# Reading a minibinder's interface with a Paenibacillus carrier domain protein

The surface this binder covers is a spread of β-strands and their connecting loops, with a hydrophobic patch, an exposed tyrosine and a rim of acidic side chains. It belongs to a carrier domain-containing protein from Paenibacillus, and the sequence shown may be just one domain of that protein.

Target sequence: MMDSKIFEIIKDVVNSYLLELDQVVVIESEVIYGNNKIEYALSSDEYMASISILQNLTYDFFVLDIESETAIVSKTEQFKEIDELFCDLKVDIASFANFKK

Starting minibinder, 86 residues: MSEQISPPEIAVEAFSSAKDRLRKDPGEFESPEDAIEPFFRAAMKAASEVLSGSDDEDSDAIVRTKLGWFRVFERRLRKIAEEIFQ

Here is the predicted structure of the unmutated complex.
């Protein structure tokens, strides 16, 4: 698998999965930093999430309560295989979509 | 160890400051747009500093990322202001 295409695969998975959700999640930004990482800013009514995925499959997931400016979730994991990352990514996005006050 | 991500510190500080001013003394402002203007100026300053001082290859990516965070905070600040000024 060519490493230069990993971020495009990630984009396809994220965008396809967001279409499957019952809750509205907005992509505020989707940014590729050269060959280093892809980063997302996602939002809902009350929360904002950041997702960072590096070439070496290091995965960062962070959720902020917008009003209180408080971190709700902060996790970092490194995966050996991208399919394992996609499993965590989907669980985390679904969890984010269901956060409510 | 990978680099932890977080909101840009300047965006959080600008949001917190503008929110506190608006909630503490809403009479200071004549309109929702007036209340949001300091936050908007912080966003423009942050983008300008990136564009003037950074490596051109990553400058656009950095600006787009920062603006995503500012957009979320601006939207919340506007909602607060509109509720106060109804």
């Amino acid at each position: 698998m060519m490493d230069s295409k990993i971020f495009e695969i990630i984009k396809d998975v994220v965008n396809s999965y967001l279409l499957e959700l019952d809750q509205v999640v907005v992509i505020e930004s989707e940014v590729i930093y050269g060959n280093n990482k892809i980063e997302y800013a996602l939002s809902s009514d009350e929360y904002m999430a950041s997702i960072s995925i590096l070439q070496n499959l290091t995965y960062d997931f962070f959720v902020l309560d917008i009003e209180s400016e408080t971190a709700i979730v902060s996790k970092t994991e490194q995966f050996k295989e991208i399919d394992e990352l996609f499993c965590d990514l989907k669980v985390d996005i679904a969890s984010f979509a269901n956060f409510k006050k | 160890m990978s680099e932890q991500i977080s909101p840009p510190e300047i965006a959080v500080e600008a949001f917190s400051s503008a929110k506190d001013r608006l909630r503490k003394d809403p009479g200071e402002f004549e309109s929702p747009e007036d209340a949001i203007e300091p936050f908007f100026r912080a966003a423009m300053k942050a983008a300008s500093e990136v564009l003037s001082g950074s490596d051109d290859e990553d400058s656009d990516a950095i600006v787009r990322t920062k603006l995503g965070w500012f957009r979320v905070f601006e939207r919340r600040l506007r909602k607060i202001a509109e509720e106060i000024f109804q």

The binder meets this surface with helix 1, helix 3 and its N-terminal loop. All structures and binding effects here are model predictions, so experiments might tell a different story. Each round edits the binder and compares the variant with the reference, the best design up to that point.

## The acidic rim and the N-terminal loop

Would Asp58Ser/Arg75Gln tighten or loosen the predicted grip on the target? Both sit in helix 3, where Asp58 grazes target Gly34 and Arg75 makes a salt bridge with target Glu28 and a hydrogen bond to Ser43.

Loosen it greatly, the model predicts, and no reliable bound structure emerges. Glutamine can donate hydrogen bonds but has no charge to offer Glu28. That is a plausible cost, though the serine may share the blame.

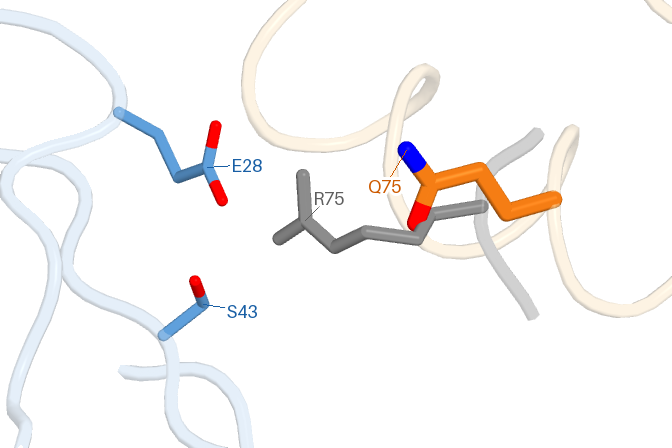
Arg75Gln near target Glu28 and Ser43, with the old side chain in gray, the new one in orange and target residues in blue. Each close-up shows one of several predicted models, with close polar atoms joined by dashes; the text follows the consensus of the predictions, so the two can differ.

Is Pro7Ala/Arg71Pro predicted to be a stronger or weaker binder than the reference? Pro7, in the N-terminal loop, rests on target Phe62. Arg71, in helix 3, holds target Glu28 by both a salt bridge and a hydrogen bond to its backbone.

Much weaker, by prediction, with no dependable placement on the target. Proline can make neither of the arginine's bonds, and its lack of a backbone NH may also disrupt the helix.

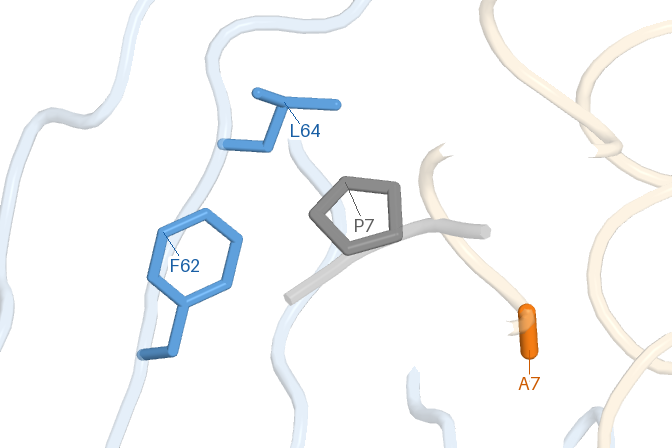
Pro7Ala laid onto the reference pose, beside target Phe62 and Leu64.

Does predicted binding get worse or better with Arg23Gly/Ile80Leu? Arg23 in helix 1 forms a salt bridge with target Glu67, which Ile80 in helix 3 only brushes.

Far worse, most likely, and the model cannot settle on a complex. Glycine gives up the charge pair and tends to destabilize helices, either of which could contribute.

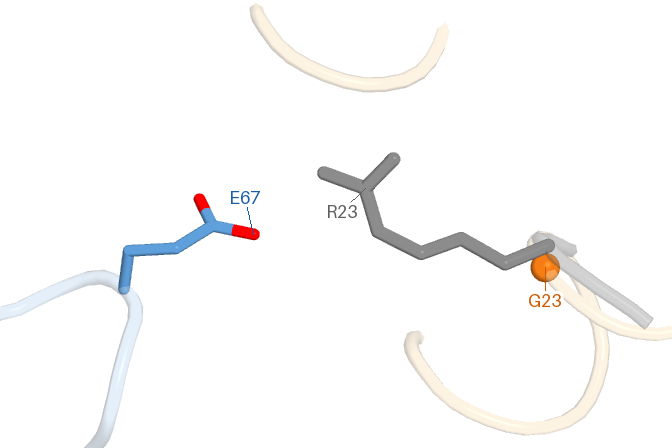
Arg23Gly laid onto the reference pose, with target Glu67.

Is the target predicted to be bound less tightly after Pro7Ala/Val12Ile? Pro7 lies against target Phe62, while Val12 in helix 1 just reaches target Glu69.

No, about equally tightly in the prediction, and the reference stays. Ala7 has no lasting contact, but the longer Ile12 meets target Leu64. Binder Trp69 and Phe73 pick up packing as binder Ile5 loses some, so gains may offset losses. Since Pro7Ala is tolerated here, Arg71Pro looks the likelier cause of the loss in round 2.

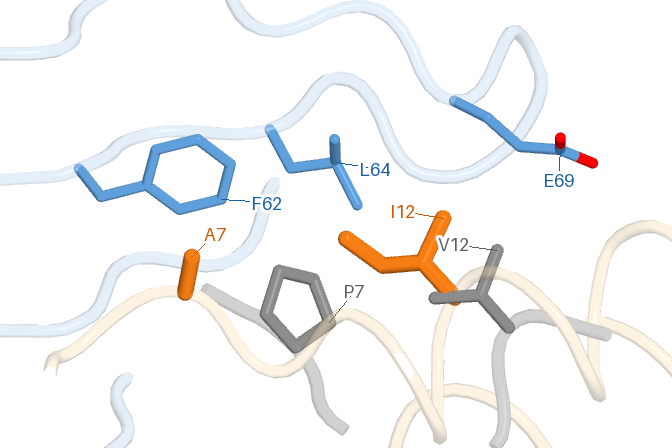
Val12Ile and Pro7Ala with target Phe62, Leu64 and Glu69.

Would Ser2Ala/Ile80Leu tighten or loosen the modelled grip? Ser2, in the loop, skims target Asp60, and Ile80 is similarly marginal at target Glu67.

Loosen it, according to the model. Neither new residue keeps a regular contact, and such faint losses do little to explain the result. The drop is smaller than in round 3, which shares Ile80Leu, hinting that Arg23Gly carries a cost of its own.

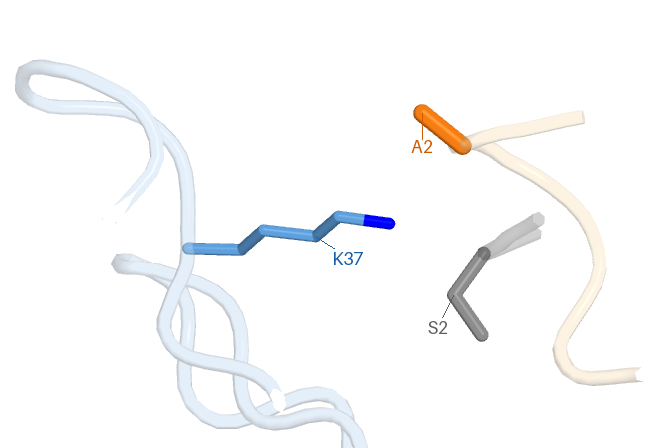
Ser2Ala near target Lys37, with the old binder laid onto the new pose.

## Helix 3 along the strands

Is Thr65Ala/Gly68Ala expected to be a stronger or weaker binder than the reference? These positions are a turn apart in helix 3. Thr65 hydrogen-bonds to target Tyr33, and Gly68 makes only glancing contact with target Glu28 and Met48.

It is predicted to be much stronger, and it becomes the reference. Ala65 gives up the hydrogen bond and lightly touches target Ser29, Val31, Tyr33 and Glu39, while Ala68 packs against Glu28. Binder Asp58 now lies on Tyr33 and bonds to the Gly34 backbone, and binder Trp69 reaches target Leu64. Alanine favors helices, and two small methyl groups may let this one seat more snugly. The credit belongs to the pair.

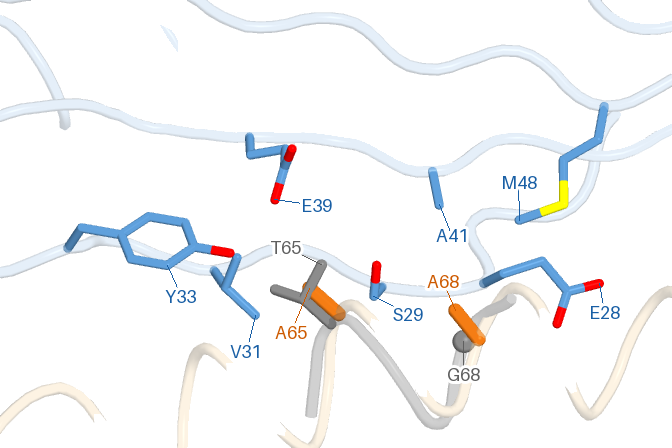
Thr65Ala and Gly68Ala among target Glu28, Ser29, Val31, Tyr33, Glu39 and Met48.

Does computed binding get worse or better with Val12Pro/Ala65Arg? Val12 is at the fringe of target Glu69, and Ala65 sits lightly among target Ser29, Val31, Tyr33 and Glu39.

Much worse, the prediction says. Arg65 gains a salt bridge with Glu39 but also comes near the like charge of target Lys37, and binder Trp69 slips off target Leu64. Pro12 still only grazes Glu69 and may distort helix 1. A new salt bridge need not repay the disturbance that comes with it.

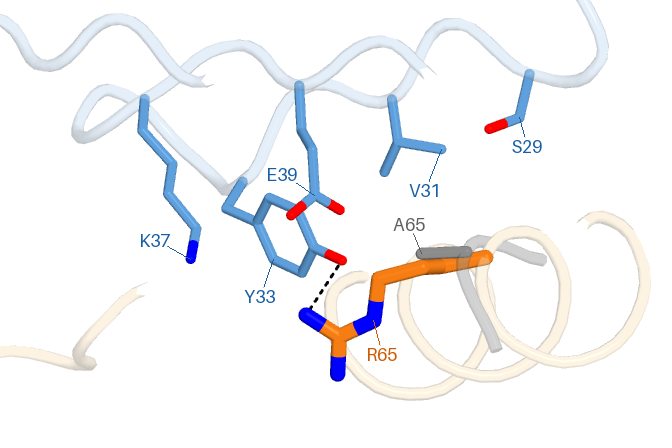
Ala65Arg with target Ser29, Val31, Tyr33, Lys37 and Glu39.

Is the target expected to be bound less tightly after Ser16Glu/Asp58Leu? Ser16 in helix 1 hydrogen-bonds to target Glu69. Asp58 packs against target Tyr33 and bonds to the backbone of Gly34.

Yes, far less tightly in the model, which finds no convincing arrangement. Glu16 would put one negative charge next to another, and the leucine side chain cannot hydrogen-bond, so both edits are suspects.

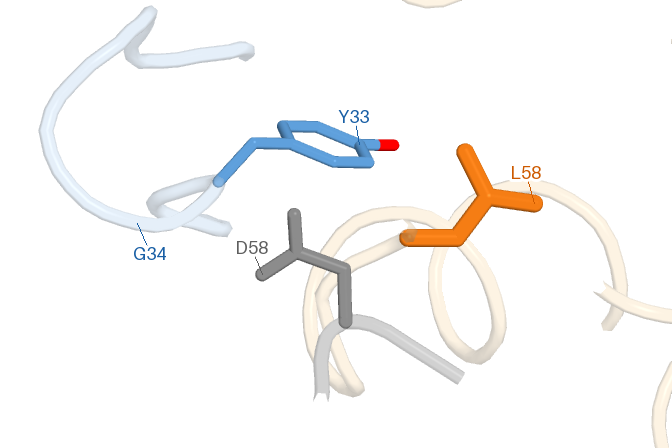
Asp58Leu laid onto the reference pose, beside target Tyr33 and Gly34.

Would Ala68Gly/Lys79Glu tighten or loosen the predicted grip? Ala68 presses against target Glu28, and Lys79, farther along helix 3, forms a salt bridge with target Asp45.

Loosen it sharply, by prediction. Gly68 only skims Glu28 and Ser29, and Glu79 holds no steady contact. Binder Trp69 leaves target Leu64, and binder Arg76 loses its bond to the Asp45 backbone. Removing the methyl probably undoes some of the fit from round 6, while the reversed charge would be repelled by the acidic loop.

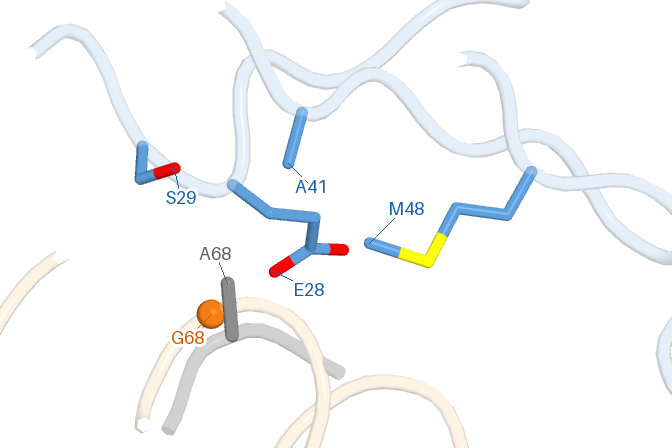
Ala68Gly with target Glu28, Ser29, Ala41 and Met48.

## The hydrophobic patch and its neighbors

Is Ala61Val/Trp69Leu modelled as a stronger or weaker binder than the reference? In helix 3, Ala61 packs against target Tyr33, and Trp69 spans target Met48, Phe62 and Leu64.

Far weaker, the model suggests, without a trustworthy bound structure. Leucine is hydrophobic but probably too small to cover what the indole ring does. The branched valine could also crowd Tyr33.

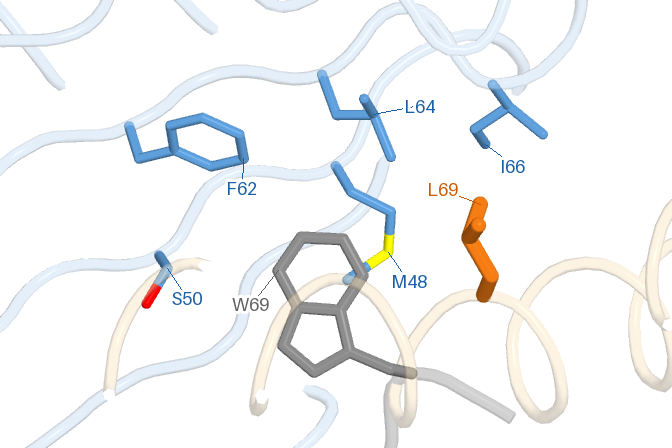
Trp69Leu with target Met48, Ser50, Phe62, Leu64 and Ile66.

Does predicted binding get worse or better with Lys19Tyr/Trp69Tyr? Lys19 in helix 1 bonds to the backbone of target Glu67 and pairs with target Glu69, while Trp69 covers the hydrophobic patch.

Much worse, most likely, and the computed placement is uncertain. Tyr69 stays aromatic, but it is smaller and brings a hydroxyl to a largely nonpolar site. The lysine's charge disappears too, so this round cannot show whether tyrosine alone would serve at 69.

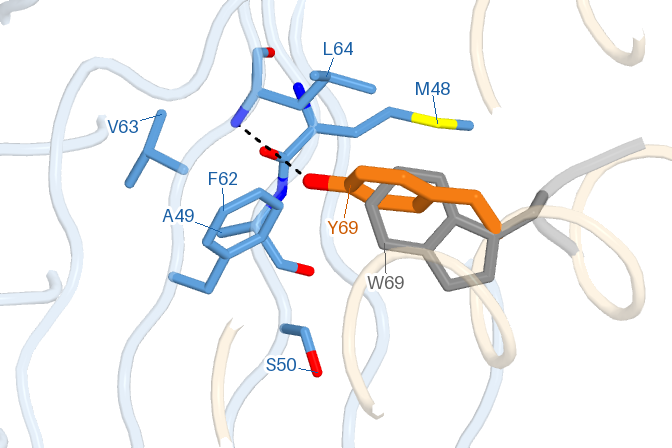
Trp69Tyr with target Met48, Ser50, Phe62 and Leu64.

Is the target predicted to be bound less tightly after Arg23Met/Phe73His? Arg23 pairs with target Glu67, and Phe73 in helix 3 lies over target Leu64 and Ile66.

Yes, much less tightly is the prediction, with no well-defined complex. Methionine keeps a long side chain but drops the charge, and histidine sets a polar ring against two oily residues. Either mismatch could be responsible.

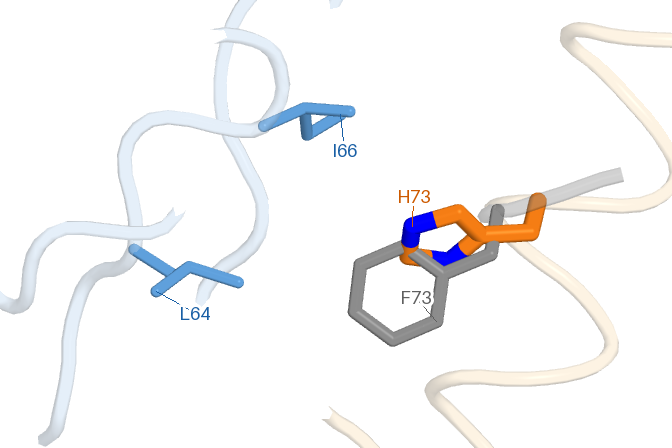
Phe73His beside target Leu64 and Ile66.

Would Phe15Ile/Trp69Val tighten or loosen the computed grip? Phe15 in helix 1 leans on target Glu69, and Trp69 contacts target Met48, Phe62 and Leu64.

The model expects it to loosen greatly and offers no reliable pose. Both edits trade a broad ring for a short branched chain, likely leaving gaps. Leucine, tyrosine and valine at 69 all accompany large predicted losses, which points to tryptophan's size and shape, although each comes with another edit.

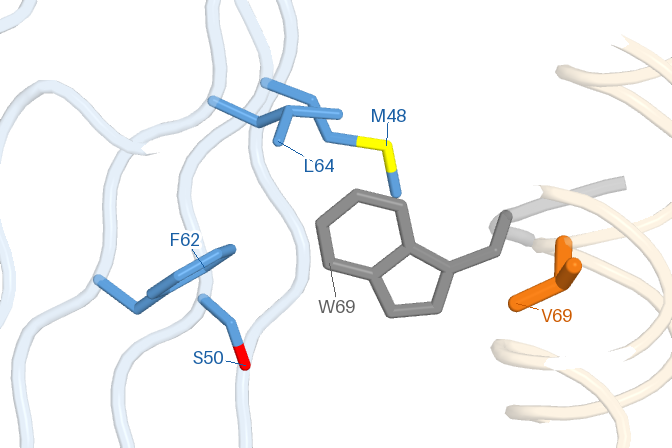
Trp69Val laid onto the reference pose, with target Met48, Ser50, Phe62 and Leu64.

Is Ser16Val/Ala68Arg expected to be a stronger or weaker binder than the reference? Ser16 offers its hydroxyl to target Glu69, and Ala68 sits close against target Glu28.

Far weaker, by prediction, and the binder has no clear place on the target. Arginine might seem a natural partner for Glu28, but there is probably too little room where the helix meets the strands. Valine also forfeits the serine's hydrogen bond.

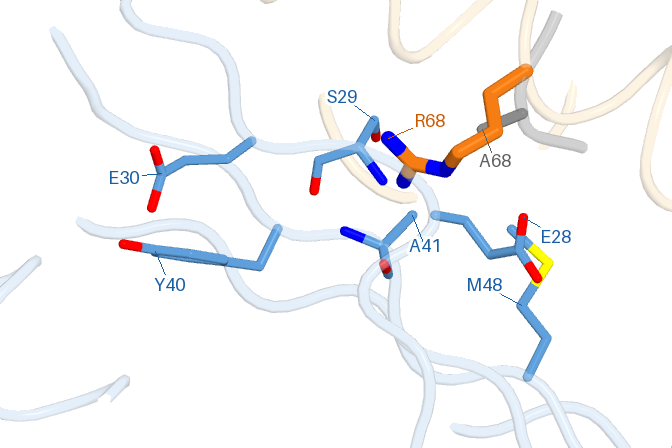
Ala68Arg laid onto the reference pose, among target Glu28, Ser29, Glu30, Tyr40, Ala41 and Met48.

## Contacts around the patch

Does modelled binding get worse or better with Glu3Met/Arg75Leu? Glu3, in the N-terminal loop, has no regular partner, whereas Arg75 bonds to target Glu28 and Ser43.

Worse, in the model's estimate. Met3 finds target Leu54, but Leu75 makes no lasting contact. Hydrophobic packing from a loop apparently fails to replace the arginine's polar bonds. As in round 1, a variant without the charge at 75 falls behind.

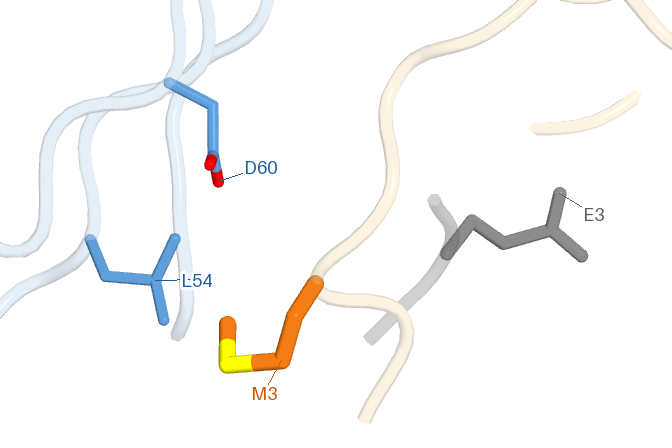
Glu3Met near target Leu54 and Asp60, with the old binder laid onto the new pose.

Is the target expected to be bound less tightly after Asp58Ser/Phe73Val? Asp58 engages target Tyr33 and Gly34, and Phe73 covers target Leu64 and Ile66.

Yes, far less tightly, as computed. Ser58 loses touch with the target, and Val73 packs against target Met48 instead of the phenylalanine's partners. Binder Val12 and Phe15 gain contacts while binder Ile5 loses some. Shrinking both side chains seems to remove more than this rearrangement restores.

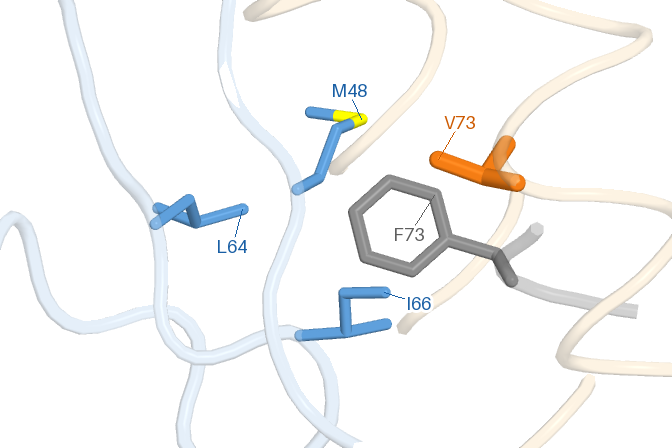
Phe73Val with target Met48, Leu64 and Ile66.

Would Glu3Lys/Ala68Met tighten or loosen the predicted grip? Glu3 is essentially free of the target, and Ala68 is tucked against target Glu28.

Loosen it a great deal, the model predicts. Lys3 only grazes target Asp60 and Thr76. Met68 reaches target Glu28, Ala41 and Met48, but the binder shifts, and its Pro7 and Phe15 come off target Phe62 and Glu69. The larger side chain may act as a wedge, in keeping with the result for arginine at 68.

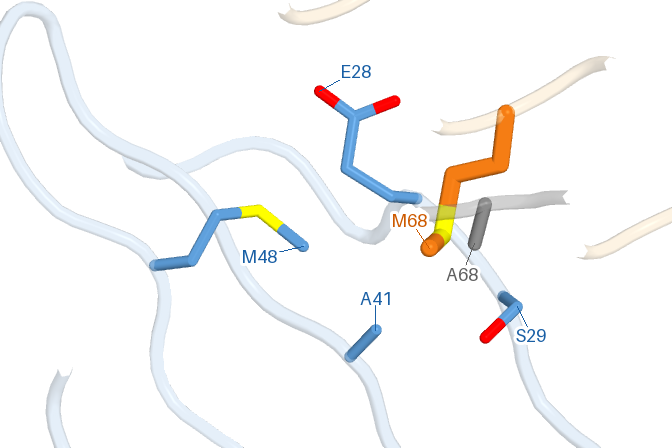
Ala68Met with target Glu28, Ser29, Ala41 and Met48.

Is Lys19Phe/Ile62Leu predicted to be a stronger or weaker binder than the reference? Lys19 holds target Glu69 and the Glu67 backbone, and Ile62 in helix 3 rests on target Tyr33.

Much weaker, by prediction. Phe19 and Leu62 merely brush Glu67 and Tyr33, respectively. Binder Arg23 also loses its salt bridge with Glu67, and binder Arg76 its bond to the target's Asp45 backbone. As with tyrosine in round 11, a ring seems a poor substitute for lysine's charge, and the neighboring polar bonds may depend on it.

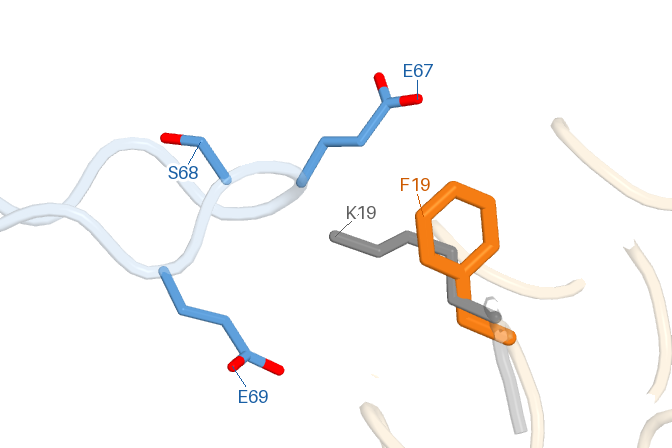
Lys19Phe beside target Glu67, Ser68 and Glu69.

Does computed binding get worse or better with Pro8His/Asp58Tyr? Pro8, at the start of helix 1, has no consistent contact. Asp58 lies on target Tyr33 and bonds to the Gly34 backbone.

Better, the model predicts, and this variant becomes the reference. His8 packs against target Phe62, while binder Ile5 lets go of it and of Ser50 and Asp60. Tyr58 spreads over target Tyr33, Gly34 and Asn36 and hydrogen-bonds to Asn36. Tyrosine offers both a broad surface and a polar tip, a combination that serine and leucine lack, though His8 may account for some or all of the gain.

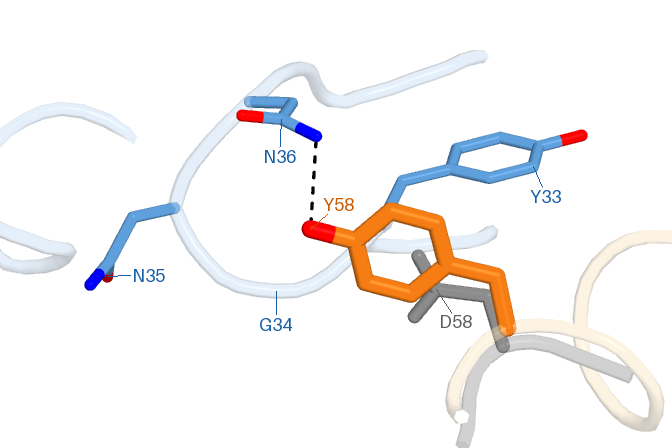
Asp58Tyr with target Tyr33, Gly34, Asn35 and Asn36.

## What this target asks of a binder

The best design overall carries Thr65Ala/Gly68Ala and Pro8His/Asp58Tyr. It is predicted to bind far better than the starting design, and its interface is modelled with confidence.

Final sequence: MSEQISPHEIAVEAFSSAKDRLRKDPGEFESPEDAIEPFFRAAMKAASEVLSGSDDEYSDAIVRAKLAWFRVFERRLRKIAEEIFQ

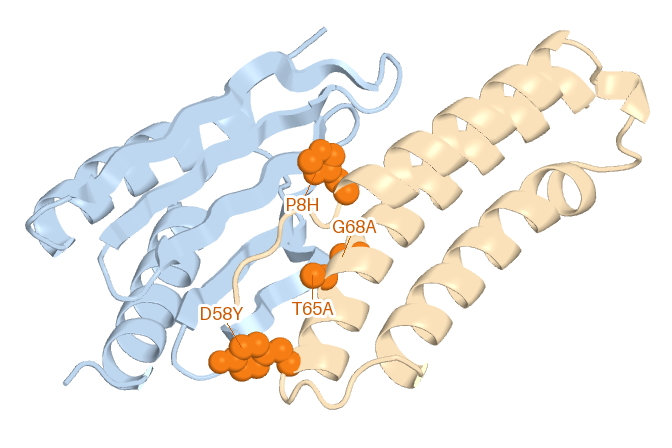
The final complex, with the target in pale blue, the binder in pale orange and side chains that differ from the start as orange spheres.

Because every round changes two residues, preferences at single positions remain inferences. The predictions favor large aromatic side chains on the hydrophobic patch: binder Trp69 over target Met48, Phe62 and Leu64, and binder Phe73 over Leu64 and Ile66, with binder Val72 alongside. Where helix 3 runs close to the strands, they favor alanine at 65 and 68. At the edges, they favor binder Tyr58 against the target's Tyr33 to Asn36 stretch, together with binder His8 on Phe62.

Around the acidic rim, they favor positive charge. Binder Arg71 and Arg75 pair with target Glu28, Arg23 with Glu67 and Lys19 with Glu69, and the unedited Arg76 pairs with Glu46 and Glu67. Binder Ser16 adds a hydrogen bond to Glu69, and Phe15 packs against it.

The predictions argue against removing those charges, facing the rim with new acidic residues, putting smaller or more polar side chains at 69 and 73, crowding 65 or 68, and placing proline or glycine within the helices. An added contact appears worthwhile only when the rest of the interface stays seated.